# Editing a minibinder against a plastocyanin-like domain

The target is a plastocyanin-like domain-containing protein from a Chloroflexota bacterium, and the sequence here may be just one domain of it.

Target: MSLHDSDPVFPAWIDVGTGATVRWTNYGSAPQILRSGTPERPRPFFTAWIPPDASFSYTFTRTGTFEFFLQAHPEVQGKVTIR

Starting minibinder, 94 residues: QSLKAIYALIGKNFEEFNKVYQEAQEKLSPEELKKILQKFIDNIDFDAFKKAAPSETEAKMFFNFLKTQLKARLKLIIEFAEEEEEEKKKKKNN

The two are predicted to dock like this:
């Protein structure tokens, strides 16, 4: 998943199998904090500091839909569905 | 290049905090989990930030920023853990 400052995340929603590892890469110019949940309801499952050109990886072991957003750009949101 | 070092130090602390939480969350009560994660936050080494940052002013800024972020996350972690215990009690009573 590609992060680029205030641009929409790409892809914004993926559907993968249980045990999949999802990687977010920051292609923007500023460091970002990636958080699980939504801006209105943050969740504790993961939080990552992702500097420019760095990546964060998370392995999902439970089924469901897991939301995420950027703390500095809360309009930048996405979802991971684990089947 | 000096910003790269401080960014990496911040990222390392987020990653280590994540690992402590993941390893402890299924084994510890909410109170024990709070204590171990608070201890992590209290033990963050400011001297590492002084070495990594371009100035002591920036070292203090990033150090305080990191502590603020982890404290806010600790609050969410404990709220979630307490909600799970309350949910289990309701299932037992039903």
């Amino acid at each position: 998943m590609s992060l680029h400052d205030s641009d929409p995340v790409f892809p914004a929603w993926i559907d993968v199998g249980t045990g999949a590892t999802v990687r977010w890469t920051n292609y923007g110019s500023a460091p970002q904090i990636l958080r699980s949940g939504t801006p209105e309801r943050p969740r504790p499952f993961f939080t990552a500091w992702i500097p420019p050109d760095a990546s964060f990886s998370y392995t999902f072991t439970r089924t469901g839909t897991f939301e995420f957003f950027l703390q500095a750009h809360p309009e930048v949101q996405g979802k991971v569905t684990i089947r | 290049q000096s910003l790269k070092a401080i960014y990496a130090l911040i990222g390392k602390n987020f990653e280590e905090f994540n690992k402590v939480y993941q390893e402890a969350q299924e084994k510890l009560s909410p109170e024990e989990l709070k204590k171990i994660l608070q201890k992590f936050i209290d033990n963050i080494d400011f001297d590492a930030f002084k070495k990594a940052a371009p100035s002591e002013t920036e070292a203090k800024m990033f150090f305080n920023f990191l502590k603020t972020q982890l404290k806010a996350r600790l609050k969410l972690i404990i709220e979630f853990a307490e909600e799970e215990e309350e949910e289990k009690k309701k299932k037992k009573n039903n």

The site combines target strand residues, including I33 and F46 through W49, with loop residues such as P42 through F45. From the binder's helix 1, Y7, I10 and F14 gather around target W49, while N18 hydrogen-bonds to the backbone of target T47. From helix 4, F65 and Q69 lie against target I33, and R73, L76, I77 and F80 follow the loop around target P44.

Every structure and every effect on binding below is a computed estimate, presumably a sensible one, and none has been measured. All edits are in the binder, and each design is built on and compared with the best so far, called the working design.

## Where helices 1 and 4 meet the target

What does Q22->D + I77->A do to the starting binder? Predicted affinity rises, and this becomes the working design. In helix 1, Q22 only grazes target Y58, whereas the shorter aspartate rests against it and forms a hydrogen bond, a natural pairing for a carboxylate and a tyrosine. In helix 4, alanine gives up most of the contact I77 has with target P44. Binder E15 and N18 also gain contacts with target F56 and F46, respectively, while binder R73 loses a hydrogen bond to target T47. The aspartate is a plausible source of the gain, but neither edit is tested alone.

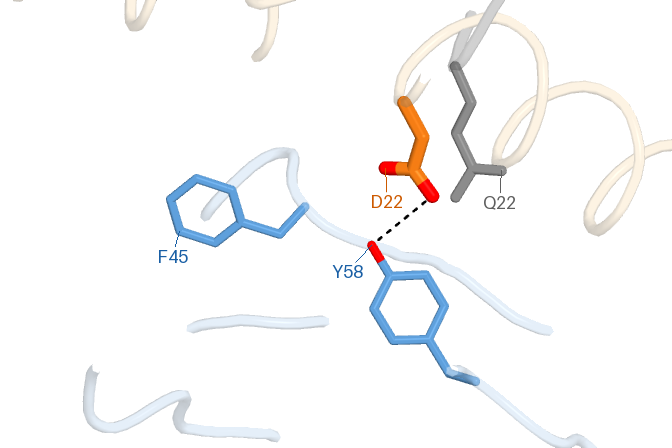
Q22->D beside target F45 and Y58, with the old side chain in gray, the new one in orange and target residues in blue. Throughout, dashed lines are the polar contacts of just the one model drawn; the text follows the consensus of the predictions, so the two can differ.

Does adding a hydroxyl in helix 4, with F80->Y, make a difference? Computed binding stays about level, so the working design keeps F80. Either ring lies across target R43, P44 and F45, which suggests that the shared aromatic surface does the work.

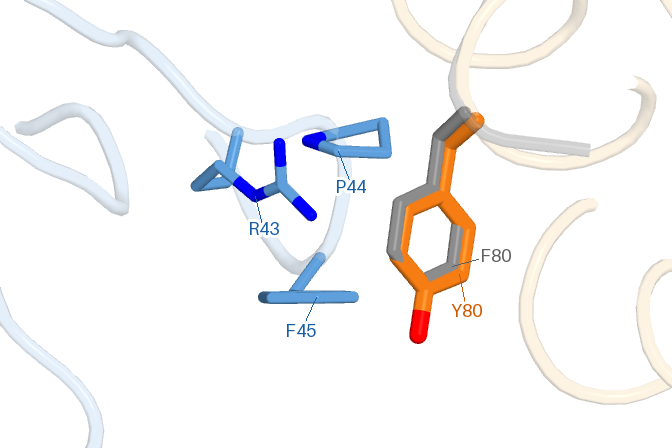
F80->Y with target R43, P44 and F45.

How does N18->I fare in helix 1? It is predicted to be very damaging. Asparagine touches target F46 and hydrogen-bonds to the backbone of target T47. Isoleucine has no polar side-chain atoms to make that bond and only brushes T47. Along the same helix, F14, E15 and D22 also lose interactions, so N18 probably helps hold this whole stretch against the target's strands.

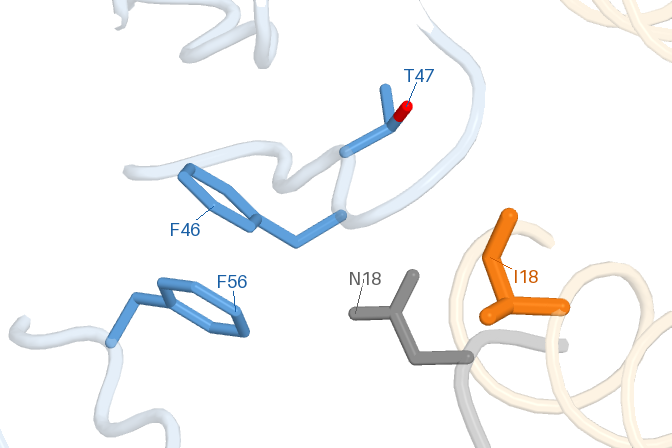
N18->I with target F46, T47 and F56.

What if an acid in helix 1 is shortened, with E26->D? The edit is predicted to be harmless but brings no gain, and E26 stays. Glutamate both leans on target R62 and forms a salt bridge with it, while aspartate keeps just the salt bridge. Charge seems to matter more here than length.

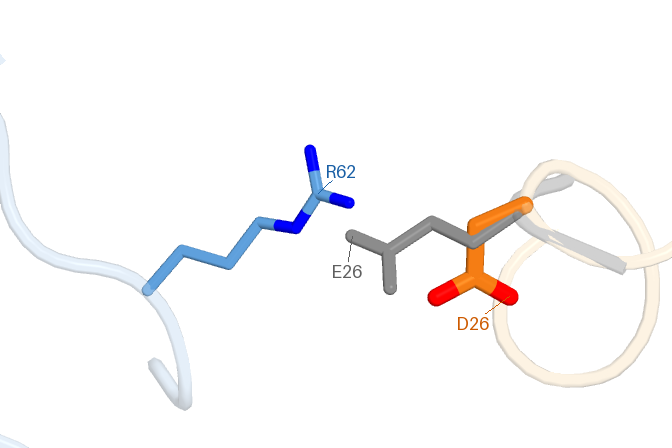
E26->D next to target R62.

What comes of R73->E + E83->T, both in helix 4? Computed binding goes down. R73 hydrogen-bonds to the backbone of target P44 and F45 and lies along target F46 and T47. Glutamate cannot donate those bonds, though it finds a salt bridge with target R35 and a hydrogen bond to target T47. Threonine, meanwhile, gives up the salt bridges from E83 to target R41 and R43. The new interactions apparently fall short of the old, but the cost cannot be divided between the edits.

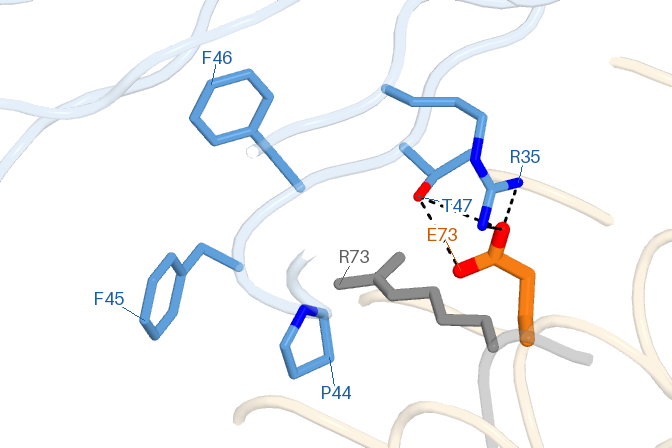
R73->E among target R35, P44, F45, F46 and T47.

## Target W49 and the proline-rich loop

How does the binder respond to I10->S in helix 1? Predicted affinity falls. Serine still reaches target W49, as isoleucine does, but a small polar side chain is probably a poorer partner for the broad indole ring. Nearby, binder F14 loses its contact with target A48.

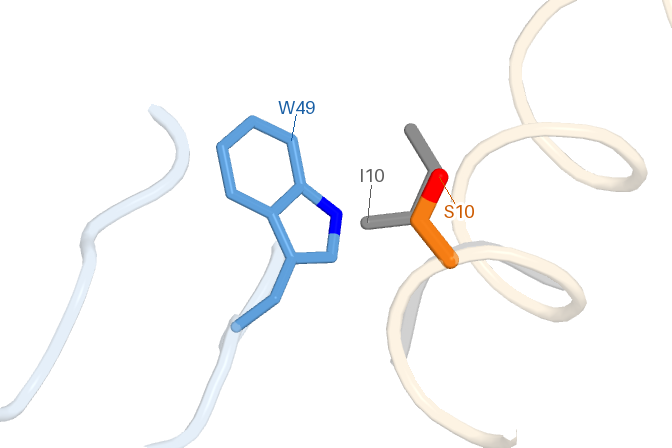
I10->S beside target W49.

Where does Y21->P + Q69->H + L76->M lead? This design is a much poorer predicted binder, and it cannot be placed reliably on the target. In the working design, Y21 meets target P44, Q69 touches target I33 and hydrogen-bonds to target Q71, and L76 covers target P42 and P44. Proline lacks the backbone NH that a helix relies on and may distort helix 1, although the helix 4 edits could also contribute.

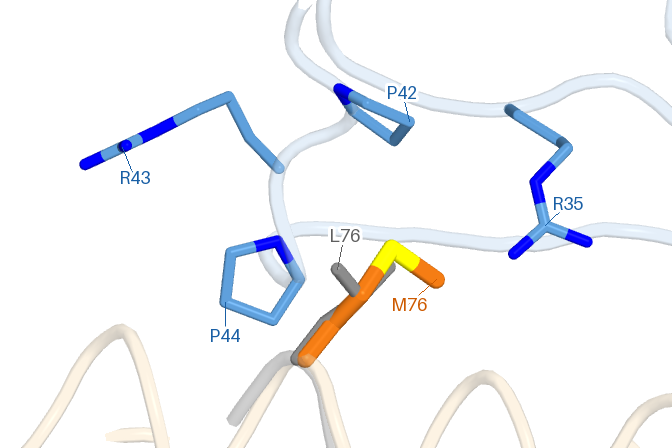
L76->M with target R35, P42, R43 and P44.

What is the effect of one extra methyl group in helix 1, from G11->A? It is predicted to be advantageous, and A11 joins the working design. Glycine hardly reaches target W49, whereas alanine sits against it. The methyl probably fills a small gap beside the ring, and alanine's greater preference for helices may help as well.

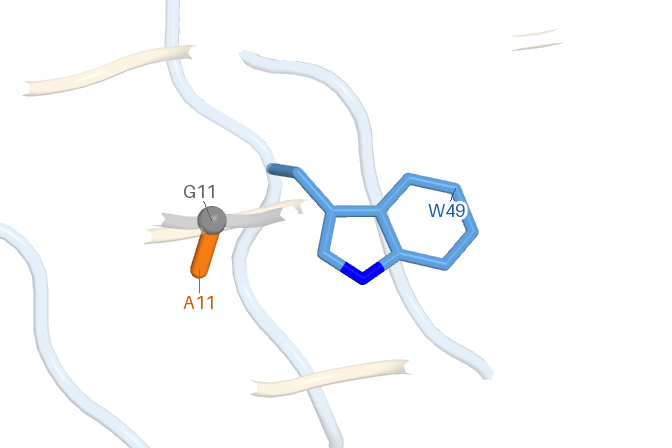
G11->A beside target W49.

What happens when R73->Y puts a ring into helix 4? Predicted affinity falls sharply. Tyrosine keeps a hydrogen bond to the backbone of target P44 and touches target P44 and T47, but it lacks arginine's bond to the backbone of target F45 and its contact with target F46. A lone hydroxyl apparently cannot replace a guanidinium group, which can donate to neighboring backbone carbonyls at once.

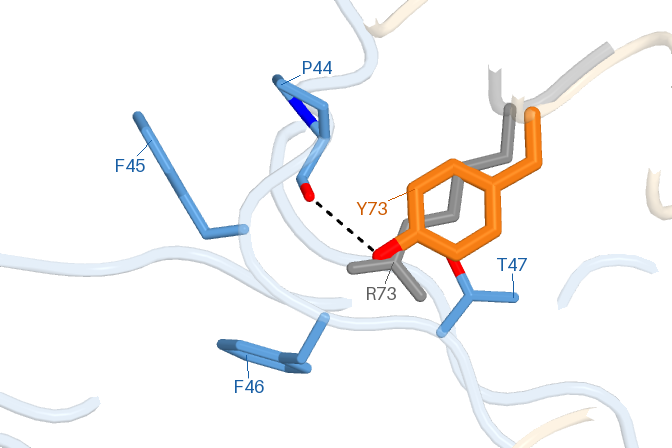
R73->Y with target P44, F45, F46 and T47.

## Target P44 and the surrounding surface

How does Y21->F + Q69->N + K75->P compare with the working design? Computed binding goes far down. Position 21 loses hold of target P44. Q69 lies against target I33 and hydrogen-bonds to target R35 and Q71, all of which the shorter asparagine only skims. Position 75 has no lasting contact before or after, but proline there may bend helix 4, which would fit binder R73 slipping off target F46 and T47. Any of these edits could be costly.

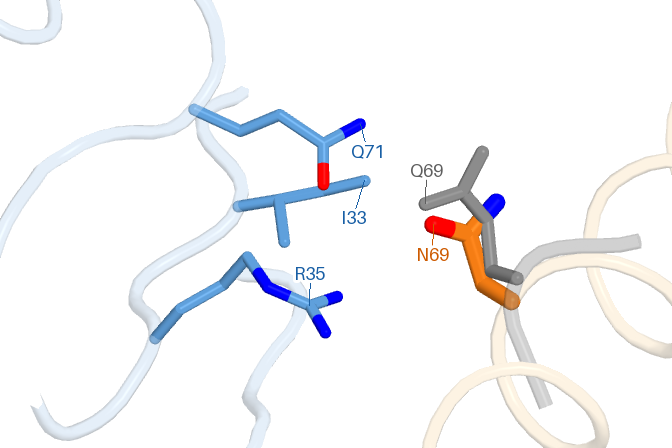
Q69->N with target I33, R35 and Q71.

And what about A11->D + F80->A + E83->D? The combination is predicted to be very harmful. Aspartate at 11 brings a charge next to target W49 and keeps little of alanine's contact. Without its ring, position 80 retains target P44 but loses target R43 and F45, and the shorter acid at 83 drops the salt bridge to target R43. Each edit removes something, so none can be singled out.

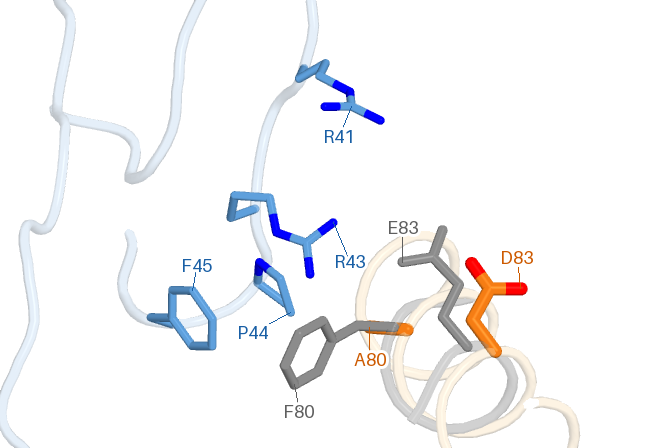
F80->A + E83->D with target R41, R43, P44 and F45.

What does the pairing Y21->F + R73->Y yield? It makes a far poorer predicted binder. Phenylalanine keeps the contact with target P44 this time, but tyrosine at 73 again misses the backbone of target F45 and the contact with target F46. Since R73->Y causes a large predicted drop alone, this design says little about position 21.

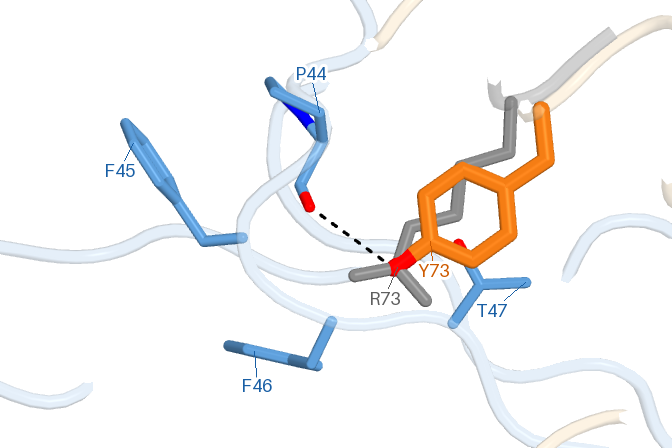
R73->Y in the paired design, with target P44, F45, F46 and T47.

What, then, does Y21->F do by itself? Predicted affinity falls steeply. Only a hydroxyl is removed, yet the ring no longer stays against target P44, and binder A11, E15 and N18 lose contacts with target W49, F56 and F46, respectively. Helix 1 seems to sit differently. No hydrogen bond from Y21 to the target is seen, so the contacts leave the hydroxyl's importance unexplained.

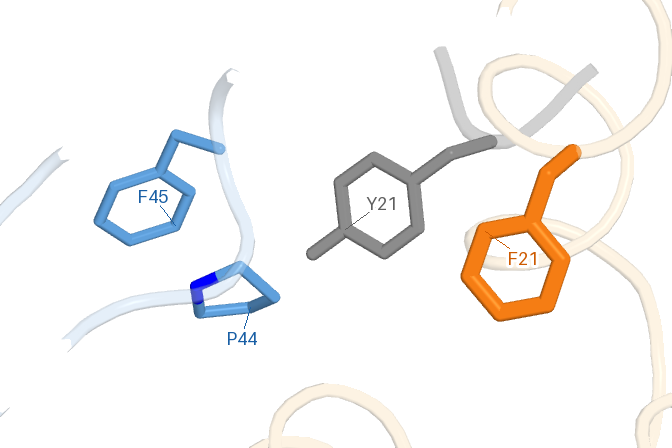
Y21->F near target P44 and F45.

## The nonpolar patches and the binder's periphery

How does the more positively charged I10->R + F80->R + E84->T perform? Computed binding goes down heavily, and no dependable bound arrangement emerges. In the working design, I10 touches target W49, F80 spans target R43 through F45, and E84 has no regular partner. Arginines may suit those largely nonpolar contacts poorly, especially near positive target R43, but the new contacts are unknown.

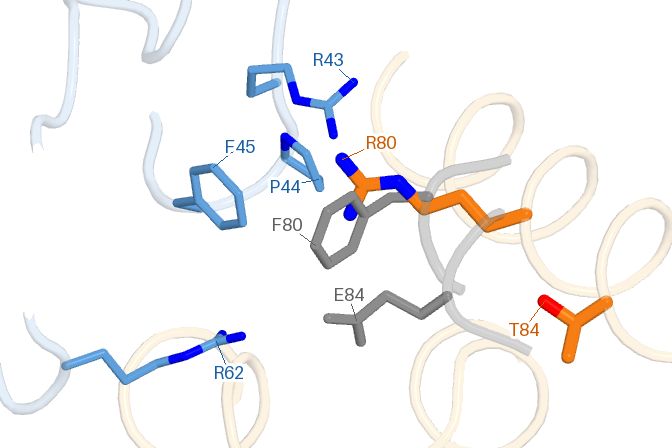
F80->R + E84->T laid onto the earlier design's pose, with target R43, P44, F45 and R62.

What follows from I10->P + F14->Y + Q25->E, all in helix 1? The set is predicted to be severely damaging, again leaving the binder's placement uncertain. Beforehand, I10 and F14 both meet target W49, F14 also covers target T47 and A48, and Q25 only just reaches target R62. Proline may disrupt the helix, and the added hydroxyl may crowd a snug site, but this design separates neither possibility from the new charge at 25.

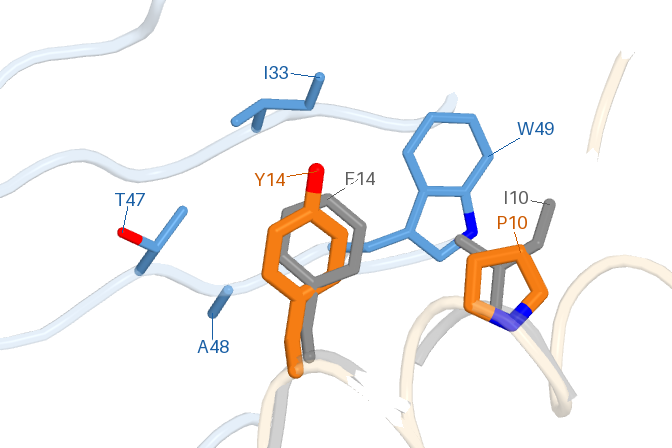
F14->Y + I10->P with target I33, T47, A48 and W49.

Does reversing a charge in helix 2, with K39->D, matter? It is predicted to be tolerated, with essentially no change, and the working design keeps K39. Neither side chain makes lasting contact with the target, which probably explains the indifference.

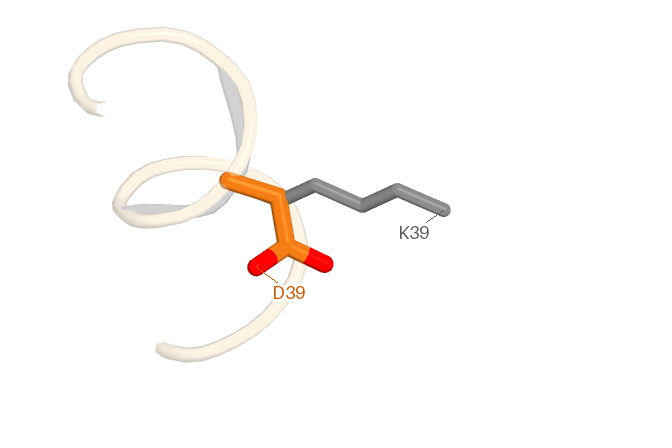
K39->D, with no target residue close enough to be drawn.

How does Y7->A + I10->F + L76->I turn out? It is a poorer predicted binder. Y7 touches target P31, W49 and P51 and hydrogen-bonds through its backbone to W49, while alanine retains only P51. Phenylalanine at 10 still meets target W49, but binder A11 no longer does. Isoleucine at 76 keeps target P42 and P44 and adds target R43, while binder R73 loses its bond to the backbone of target F45. Thinner coverage of the tryptophan is a plausible cause, though no edit is isolated.

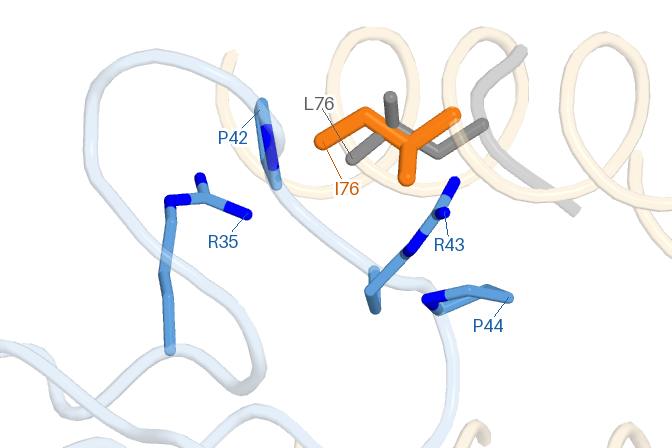
L76->I with target R35, P42, R43 and P44.

What does P30->A + F65->M + F80->Y bring? Computed binding goes up, and all these edits enter the working design. Position 30, in helix 2, has no consistent target contact either way, though alanine may favor the helix. Flexible methionine at 65 keeps phenylalanine's contact with target W49 and lets go of target I33. Tyrosine at 80 covers target R43, P44 and F45 as before. F80->Y alone makes little difference in an earlier design, which hints at the other edits or the combination, but the contacts do not explain the gain.

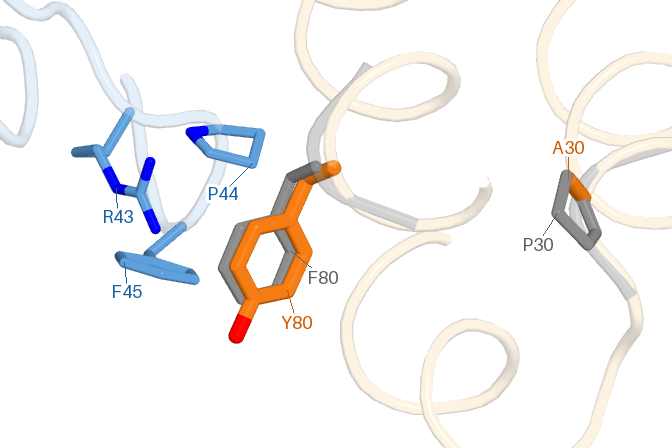
F80->Y + P30->A, with target R43, P44 and F45 drawn.

## The whole interface

This last design is the best overall, a far better predicted binder than the start, with a confidently modelled interface. It carries G11->A + Q22->D + P30->A + F65->M + I77->A + F80->Y.

Final sequence: QSLKAIYALIAKNFEEFNKVYDEAQEKLSAEELKKILQKFIDNIDFDAFKKAAPSETEAKMFFNMLKTQLKARLKLAIEYAEEEEEEKKKKKNN

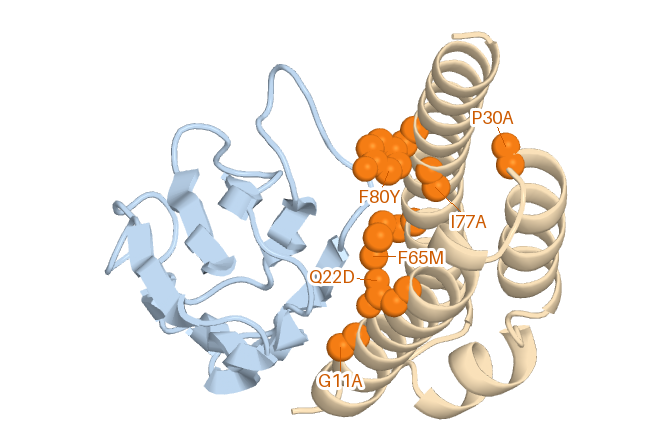
The final complex, with the target in pale blue, the binder in pale orange and side chains that differ from the start as orange spheres.

The predictions favor a largely nonpolar enclosure for target W49, built from binder Y7, I10, A11, F14, F62 and M65. Alanine is preferred to glycine at 11, and isoleucine to serine at 10. The target's P42 to F45 loop is covered by binder Y21, L76 and an aromatic ring at 80. Phenylalanine and tyrosine serve about equally at 80, whereas position 21 strongly prefers tyrosine.

They also favor side chains that hydrogen-bond to the target's backbone: binder N18 for target T47, and binder R73 for target P44 and F45. Around these, binder D22 pairs with target Y58, binder Q69 with target Q71, and an acid of either length at 26 with target R62.

The clearest things to avoid, each predicted to be costly alone, are isoleucine at 18, phenylalanine at 21, tyrosine at 73 and serine at 10. With less certainty, because the edits come in groups, the predictions also discourage prolines within helices 1 and 4, charges beside target W49, and removing the rings at 7 and 80.